The site on this gammaproteobacterial thiol:disulfide interchange protein poses a problem of mixed chemistry. Aromatic and aliphatic side chains lie among histidines, basic residues and loops with exposed backbone, so a binder has to cover greasy surface while repaying any polar group it takes away from water. The structures and binding effects described here, however plausible, are computed rather than measured.

Target sequence: MKALLSFVLLINGWLVADAQSIDQEVAATNTMSQYQAGIHYELINPAWPSDGGLPVVYEFFSYMCPGCFSFEPIMNQLESQSNGDETSMNFQIIKVPVALYPQWEPHAKTYYTLKMMGELDRVHQAFFAAIHQYKKQFRTLDDIAVWLSASFGINQKSFVDNANSFAVDSMMRKGQQMIKTMGINRLPTLVVDGKYKPNFDQLKTKNDILGITLYLTQANQ

Starting binder, 94 residues: DSFFYYFNLDDPKKNFEQMFRAKGLDDEMAEFAYNLFQVKQGGDGPVPDDELRESLKSFSEEEQDELFDVMREFFFQFGFTDEEFEALLRRVLQ

Predicted starting complex, target first:
């Protein structure tokens, strides 16, 4: 009796129940979910194709976007949940830098380039902070390359050559196609599994953003 | 607060309103900034330069300095260089 209470409390916060009552309480809890289609999230139709792997949480962002900088703590929490020894919650995160304006292209290319060079995790937060906290203006790939060299010891020529590569250009074009196909109209935006777009305006707290995103990774599974 | 601050890709006016409220500036200043931004995007904006000059006169010199400082930062987010912003501002001020 008490062992079932402890097990149920870890999952649902309920007291002791038999196996059928536990199933009903879990089902009732899921039925009483605060997340409703058409209110808290929208369906993207047609969906962005899956490659058959784990569910993907897409984040559409720009390094130039102040709200995207403020959103990074949420993304850090999602990353910790995707990388931990989480039991059944397996998903990946793919970030898609937006270059709506030509002047944003160097920043978007920087994302892909640093990822390709294995430097992204070391630089990502600091690049956001350089723009929004320290008010540094990066107009060109060369401006960014100078800062990366001074701050991280990243070779300037290697960075610029990779940023101008066909591989980065291809990733930029794919990102533009994703933005258009998924109807991305503001930043930051999350899209879960290419199907579900949380509506942050209908959520009350930043914990709700984390909660609905994790919920949606399981919604079609 | 900046946590719920969006960058609207399809309605730039909302971005001006949000930024100006976050800086404690009023909607009239946000509207001036948005009208000037539209000059950049279309050559001539929907508001004639003379009308922009008149609306600018409703602000004190101190208000104008604060307005231009906020505009410079925000226009940079849309991809203006400082030189491009200053040139646009000089066009309207003349």
């Amino acid at each position: 009796m008490k062992a079932l209470l402890s097990f149920v409390l870890l999952i649902n916060g309920w007291l002791v129940a038999d196996a059928q009552s536990i199933d009903q309480e879990v089902a009732a809890t899921n039925t009483m979910s605060q997340y409703q289609a058409g209110i808290h999230y929208e369906l993207i139709n047609p969906a962005w194709p899956s490659d058959g792997g784990l569910p993907v949480v897409y984040e559409f962002f720009s390094y130039m976007c102040p709200g995207c900088f403020s959103f990074e703590p949420i993304m850090n929490q999602l990353e910790s949940q995707s990388n931990g020894d989480e039991t059944s919650m397996n998903f990946q995160i793919i970030k898609v830098p937006v270059a709506l304006y030509p002047q944003w292209e160097p920043h978007a290319k920087t994302y892909y380039t640093l990822k390709m060079m294995g430097e992204l995790d070391r630089v990502h937060q600091a690049f956001f902070a350089a723009i929004h906290q320290y008010k540094k203006q990066f107009r060109t790939l060369d401006d960014i390359a100078v800062w990366l060299s001074a701050s991280f010891g990243i070779n300037q020529k290697s960075f610029v050559d990779n940023a101008n590569s066909f591989a980065v250009d291809s990733m930029m074009r794919k990102g533009q196609q994703m933005i258009k196909t998924m109807g991305i109209n503001r930043l930051p935006t999350l899209v879960v599994d290419g199907k579900y777009k949380p509506n942050f305006d209908q959520l009350k707290t930043k914990n709700d953003i984390l909660g609905i995103t994790l919920y949606l990774t399981q919604a079609n599974q | 607060d900046s946590f719920f601050y969006y960058f609207n890709l399809d309605d730039p006016k909302k971005n001006f309103e949000q930024m100006f409220r976050a800086k404690g500036l009023d909607d009239e200043m946000a509207e001036f900034a948005y009208n000037l931004f539209q000059v950049k995007q279309g050559g001539d904006g929907p508001v004639p330069d003379d009308e922009l000059r008149e609306s600018l006169k409703s602000f004190s010199e101190e208000e104008q300095d604060e307005l231009f400082d906020v505009m410079r930062e925000f226009f940079f987010q849309f991809g203006f260089t400082d030189e491009e912003f200053e040139a646009l501002l000089r066009r309207v001020l003349q």

The binder meets the target mainly through its N-terminal loop and its fourth helix. Each candidate is made from the best design so far, the incumbent, and compared with it.

## Candidate 1: L9T/D10K

For the L9T/D10K variant, predicted affinity declines. In the incumbent, Leu9 nestles against target Leu100 and the Ile184 to Leu187 stretch, with a main-chain hydrogen bond to target Asn185, which binder Asp10 also touches. The variant cannot be placed with confidence. Threonine offers less hydrophobic surface and lysine brings positive charge near target Arg186, so either could be responsible.

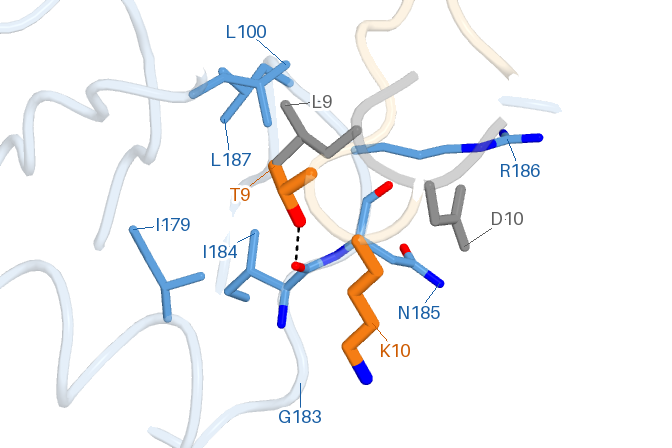
L9T/D10K near target Leu100 and Ile184 to Leu187, with old side chains in gray, new ones in orange and target residues in blue. Each close-up shows one of several predicted models, with close polar atoms joined by dashes; only those that persist from model to model count as bonds in the text.

## Candidate 2: F76Y

Honestly, the F76Y mutant looks like an improvement in the predictions. Binder Phe76 lies against target Met64 and Gln137. Tyrosine keeps that footing, reaches target Ile131 and hydrogen-bonds to the target backbone at Lys136. The added hydroxyl seems to suit a spot where hydrophobic surface meets exposed main chain. Tyr76 is carried forward.

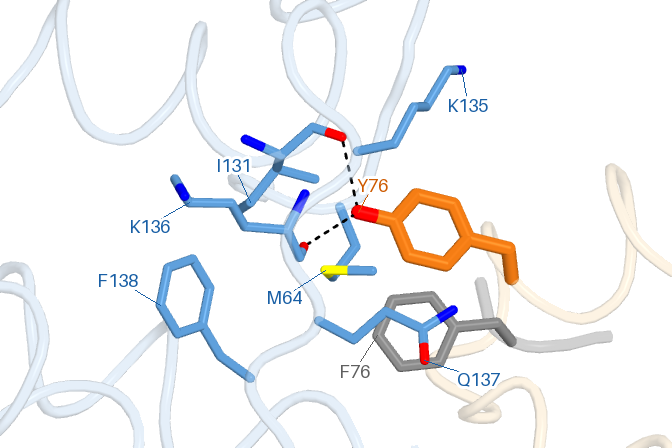
F76Y among target Met64, Ile131, Lys136 and Gln137.

## Candidate 3: L9W

By the model's reckoning, L9W is a much weaker binder than the incumbent. Leucine fits among target Val98, Leu100 and residues 184 to 187, whereas tryptophan yields no reliable binding arrangement. Hydrophobicity alone is apparently insufficient, and I suspect the indole is too bulky for the space.

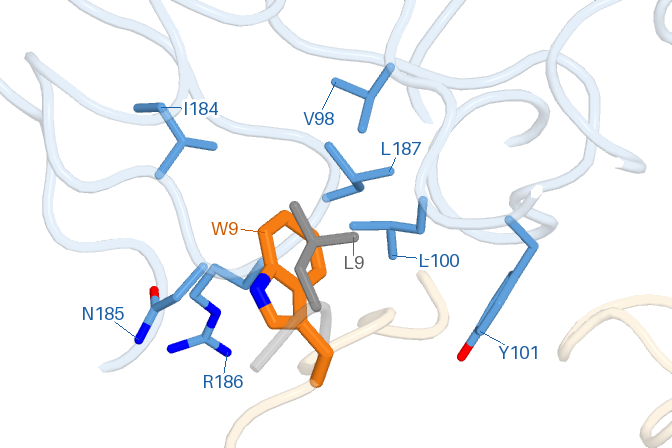
L9W beside target Val98, Leu100 and Ile184 to Leu187.

## Candidate 4: F3P/F7L

With F3P/F7L, the computed affinity drops. Binder Phe3 rests on target Lys204, Thr205 and Ile209, an area that proline only grazes. Binder Leu7 keeps the main-chain bond to target Leu187 and the contacts with Cys65 and Trp104, but trades Tyr101 for Leu100 and Leu187. Binder Tyr6 also loses its hydrogen bond to target Arg186. Removing either ring could account for the result.

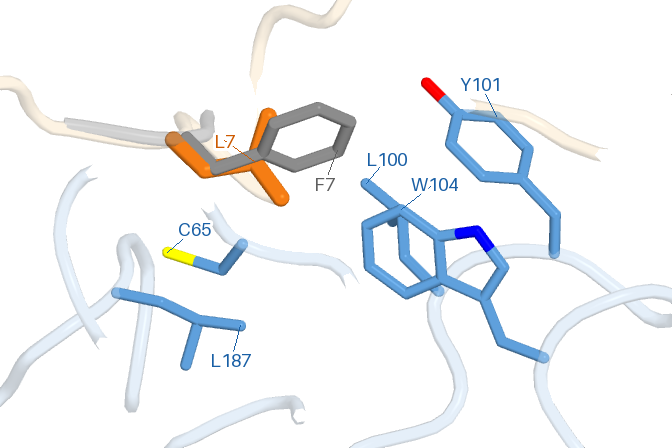
F7L among target Cys65, Leu100, Tyr101, Trp104 and Leu187.

## Candidate 5: F3V/F7L

F3V/F7L looks like a step backward in the model. Binder Val3 makes no lasting contact, and neighbouring Phe4 shifts from target Phe200 toward Ser70 and Lys206. Binder Leu7 again holds the main-chain bond and target Cys65 and Trp104 while losing Tyr101. Since both double replacements shrink positions 3 and 7 together, I cannot say which phenylalanine matters more.

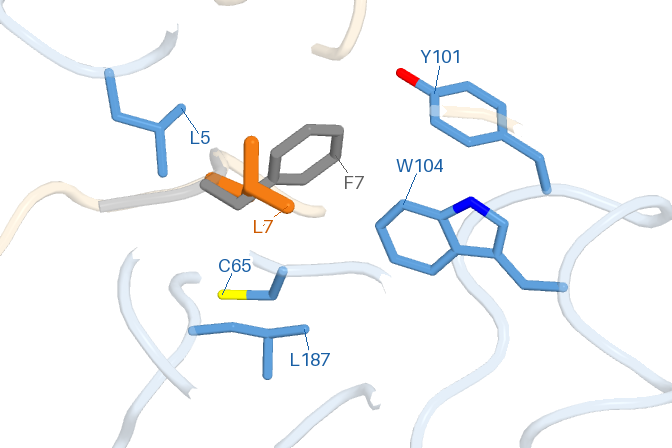
F7L with target Cys65, Tyr101, Trp104 and Leu187.

## Candidate 6: Q77V

The model rates Q77V about as good a binder as the incumbent. Binder Gln77 touches target Pro66 and hydrogen-bonds through its backbone to target Trp104. Valine keeps the bond but loses the proline contact, while binder Tyr6 gains a bond to the target backbone at Phe200. The glutamine amide seems dispensable, but the tie leaves Gln77 in place.

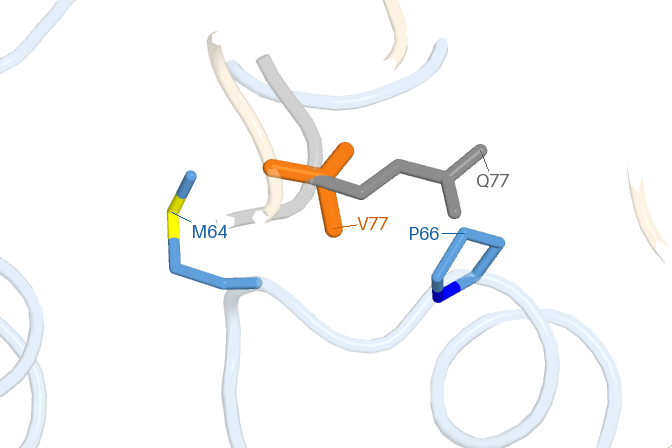
Q77V near target Met64 and Pro66.

## Candidate 7: D82V

For D82V, predicted affinity improves. Asp82, in the binder's fifth helix, hydrogen-bonds to target Gln137, which valine merely brushes. Next door, binder Glu83 gains a salt bridge to target Arg139, though binder Phe4 and Phe78 lose contacts with target Phe71 and Tyr101, respectively. The new salt bridge may help, but valine's own contacts do not explain the gain. Val82 is kept.

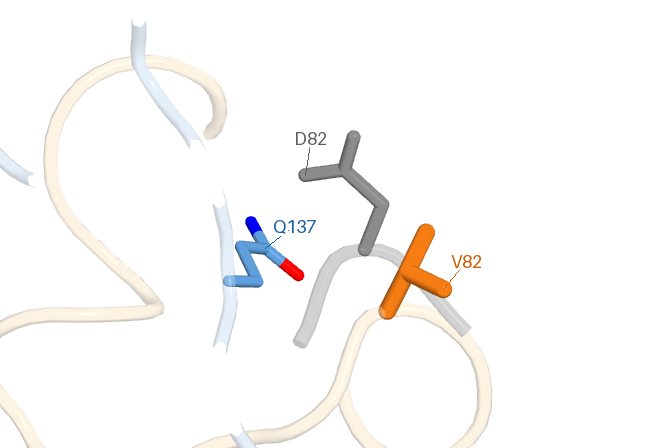
D82V beside target Gln137.

## Candidate 8: Q77I

Q77I comes out of the calculation as an improvement. Like glutamine, binder Ile77 touches target Pro66 and keeps the backbone bond to Trp104, so the contacts alone do not separate them. My inference is that a nonpolar side chain suits the proline ring, provided it has the reach that valine lacks. Ile77 joins the incumbent.

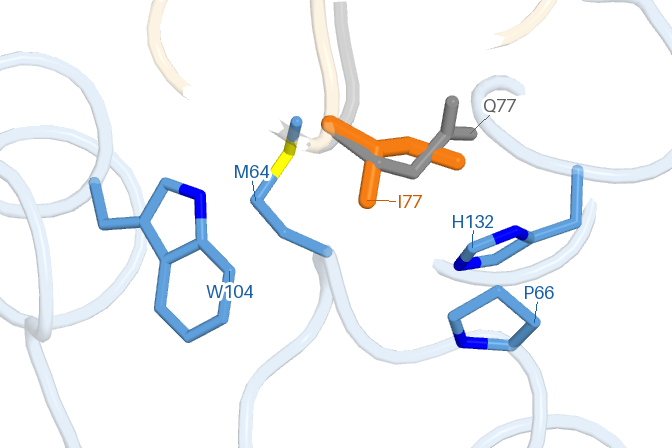
Q77I among target Met64, Pro66, Trp104 and His132.

## Candidate 9: F7Y

By the model's reckoning, F7Y binds far more weakly than the incumbent. Locally it looks harmless: binder Tyr7 keeps target Cys65, Trp104 and the Leu187 main-chain bond, adds Leu100 and hydrogen-bonds to Tyr101. Farther off, binder Tyr76 loses the bonds it makes in the incumbent to target His107 and the Phe138 backbone, and the binder's Glu83 salt bridge disappears. Those distant losses may outweigh the local gain.

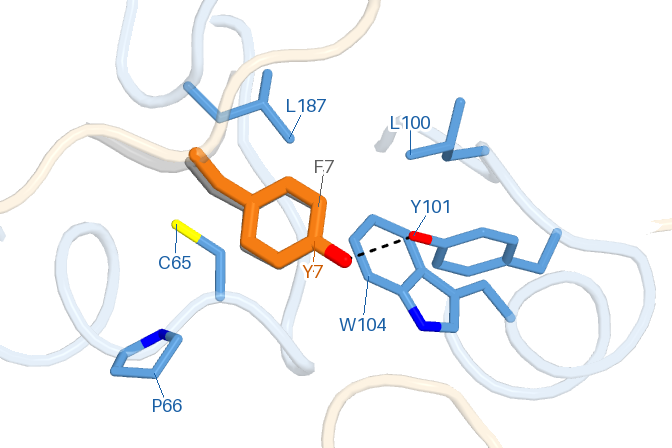
F7Y among target Cys65, Leu100, Tyr101, Trp104 and Leu187.

## Candidate 10: Y6P

With Y6P, the expected affinity holds steady. Binder Tyr6 lies along target Arg186, Phe200 and Asp201, hydrogen-bonding to the arginine and to the Phe200 backbone. Proline retains only contact with Arg186, while binder Phe4 picks up target Gly67. Perhaps a stiffer loop compensates, or those bonds are worth little. Tyr6 stays.

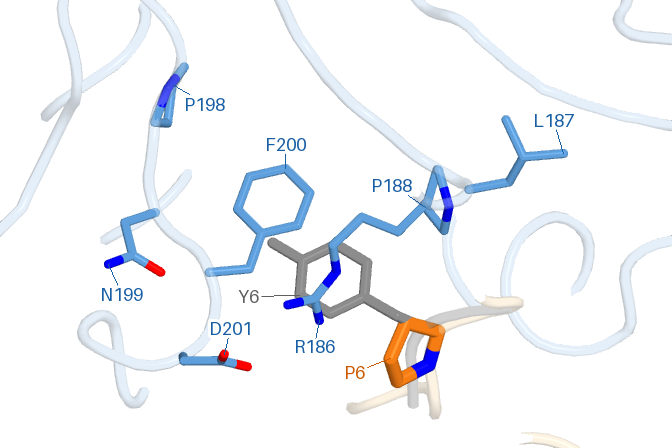
Y6P near target Arg186, Phe200 and Asp201.

## Candidate 11: Y6D

Y6D looks like a long step backward in the predictions. The binder shifts on the target, and Asp6 leaves tyrosine's site for target Cys65 and Pro66, bonding to the backbone at Gly67 and Leu187. Binder Phe3 loses target Thr205 and Ile209, and binder Phe4 loses target Pro188. Since proline is tolerated, the likelier trouble is a carboxylate that pulls the loop out of register.

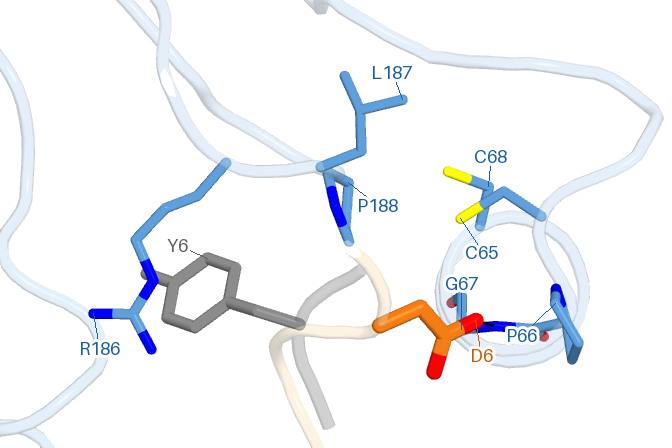
Y6D with target Cys65, Pro66, Gly67, Arg186 and Leu187.

## Candidate 12: E73H/F78E

The model makes E73H/F78E a stronger binder than the incumbent. Binder Glu73 forms a salt bridge with target Lys135; histidine gives that up, spreads across Ile131, His132 and Lys135, and hydrogen-bonds to His132. Binder Phe78, by now only skimming target Tyr101, becomes a glutamate that hydrogen-bonds to it. Binder Arg72 also gains a backbone bond to target Gln137. Either replacement could supply the benefit, and both are carried forward.

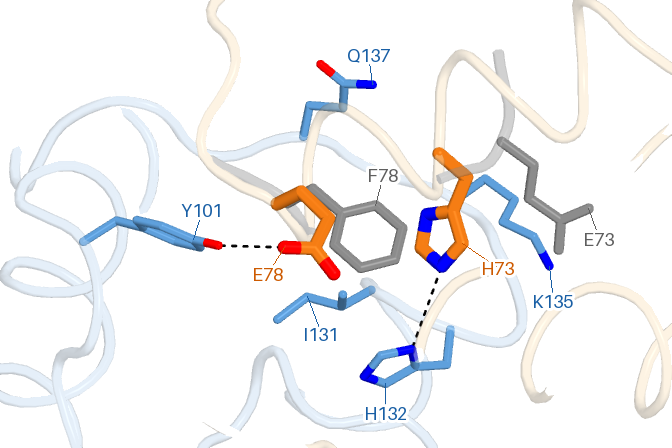
E73H/F78E with target Tyr101, Ile131, His132 and Lys135.

## Candidate 13: Y76F

For the Y76F reversion, modelled affinity declines. In this incumbent, binder Tyr76 lies against target Met64, Gln137 and Phe138, hydrogen-bonding to His107 and the Phe138 backbone. Phenylalanine still touches Met64 and Gln137, and meets Gln103 and Arg139, but loses the hydrogen bonds. With tyrosine preferred in both backgrounds, the case for its hydroxyl is good.

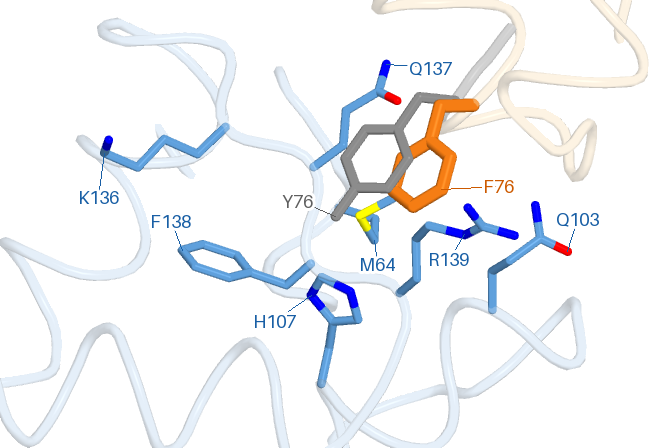
Y76F among target Met64, His107, Gln137, Phe138 and Arg139.

## Candidate 14: F7Y

Honestly, F7Y on the present incumbent looks like a wash in the model. Both rings contact target Cys65, Leu100 and Trp104 and keep the Leu187 main-chain bond. This time there is no hydrogen bond to target Tyr101, and binder Tyr76 is undisturbed. The earlier penalty therefore seems to depend on the surrounding sequence. Phe7 remains.

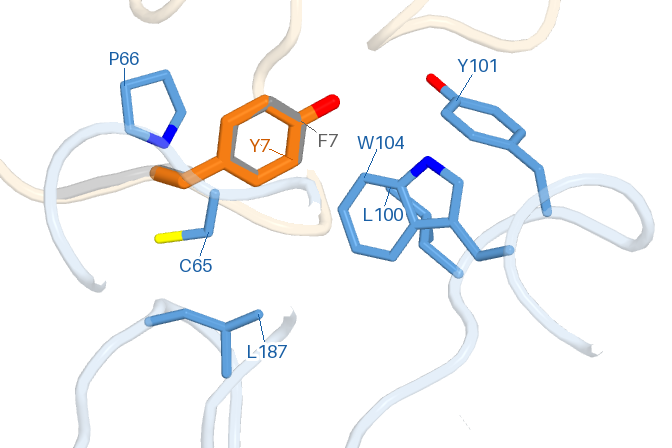
F7Y with target Cys65, Leu100, Tyr101, Trp104 and Leu187.

## Candidate 15: V82D

V82D is computed to bind about as well as the incumbent. Binder Val82 makes glancing contact with target Gln137 and Arg139, and aspartate only brushes the arginine. Valine's earlier advantage does not show here, which suggests a peripheral position whose effect depends on its neighbours. Val82 is retained.

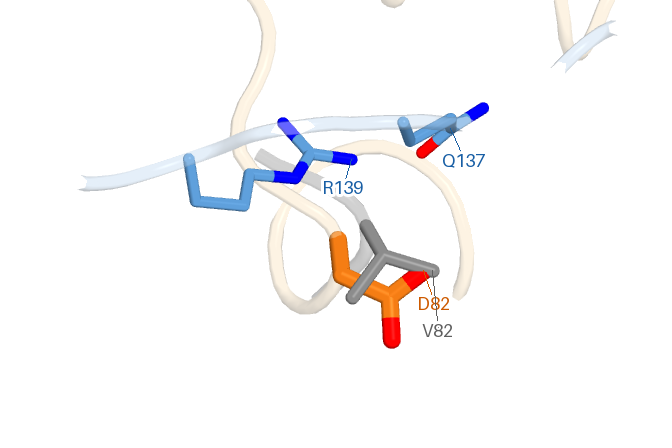
V82D near target Gln137 and Arg139.

## Candidate 16: N8L/T81F

With N8L/T81F, predicted affinity falls. Binder Asn8 and Thr81 scarcely reach the target, whereas Leu8 leans on target Arg186 and Phe81 on target Gln103 and Arg139. Meanwhile, binder Tyr6 loses target Pro188, and binder Val82 bonds to target Gln137 in place of binder Arg72. Greasy groups may gain little against such polar partners, though I cannot apportion the blame.

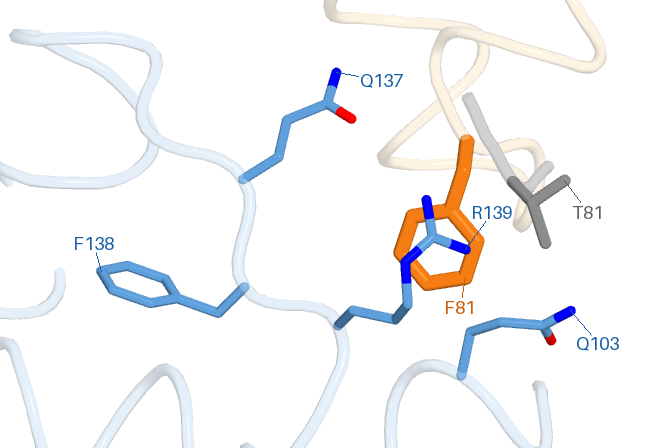
T81F beside target Gln103, Gln137 and Arg139.

## Candidate 17: H73F

In the predictions, H73F looks like a draw. Binder Phe73 covers target Ile131, His132 and Lys135 as histidine does, but without the hydrogen bond to His132. A ring over this patch seems to serve with or without that bond. His73 stays.

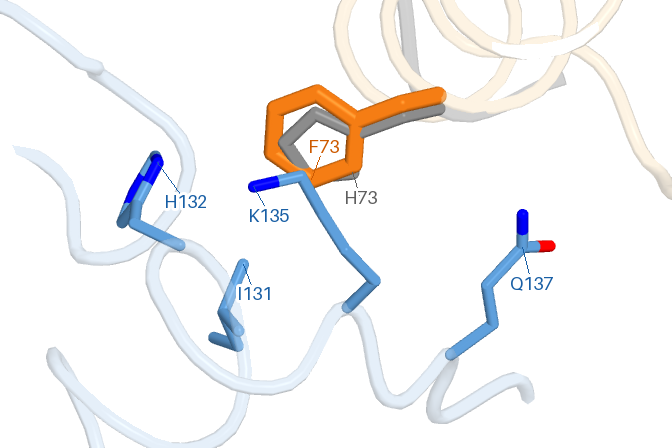
H73F against target Ile131, His132 and Lys135.

## Candidate 18: Y76E/F80Q

By the model's reckoning, Y76E/F80Q is a far weaker binder than the incumbent. Binder Glu76 touches only target Gln137, giving up Met64, Phe138 and tyrosine's hydrogen bonds, and binder Arg72 loses its bond to Gln137. Neither binder Phe80 nor Gln80 holds a lasting target contact. Losing the tyrosine is the natural suspect, although F80Q could unsettle the binder's own fold.

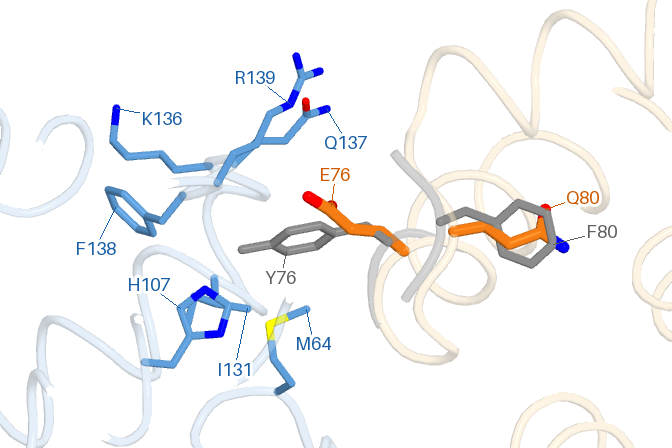
Y76E/F80Q near target Met64, His107, Gln137 and Phe138.

## What the target wants

The best design overall is candidate 12, which carries E73H/F76Y/Q77I/F78E/D82V. It is predicted to bind far better than the starting design, with a confidently modelled interface.

Final binder: DSFFYYFNLDDPKKNFEQMFRAKGLDDEMAEFAYNLFQVKQGGDGPVPDDELRESLKSFSEEEQDELFDVMRHFFYIEGFTVEEFEALLRRVLQ

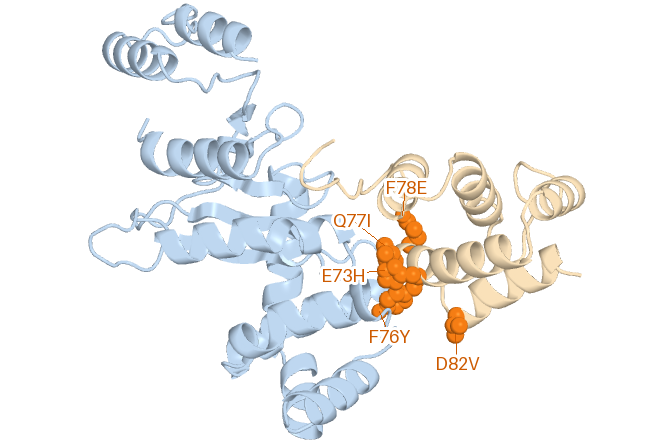
The whole final complex, with the target in pale blue, the binder in pale orange and side chains that differ from the start as orange spheres.

In the binder's N-terminal loop, the predictions favor keeping Phe7 against target Cys65, Leu100 and Trp104, and a leucine-sized hydrophobe at position 9. These residues also pair their main chain with target Leu187 and Asn185, respectively. Binder Phe3 and Phe4 extend the hydrophobic contact toward target Ile74, Phe71, Phe200 and Ile209, although neither is tested alone. Binder position 6 accepts tyrosine or proline.

On the fourth helix, the clearest predicted preference is tyrosine at 76, with its ring against target Met64 and its hydroxyl able to reach polar partners. Isoleucine is favored at binder position 77, against target Pro66. Histidine or phenylalanine serves at 73, alongside a Glu78 that bonds to target Tyr101, though the separate contributions of these positions are unresolved. Binder position 82 looks permissive in the final background.

The predictions argue against tryptophan at binder position 9, aspartate at 6, shrinking 3 and 7 together, adding hydrophobes at 8 and 81 together, and the combinations L9T/D10K and Y76E/F80Q. Tyrosine at 7 is neutral at best. A new contact seems worth having only when the rest of the interface stays in place.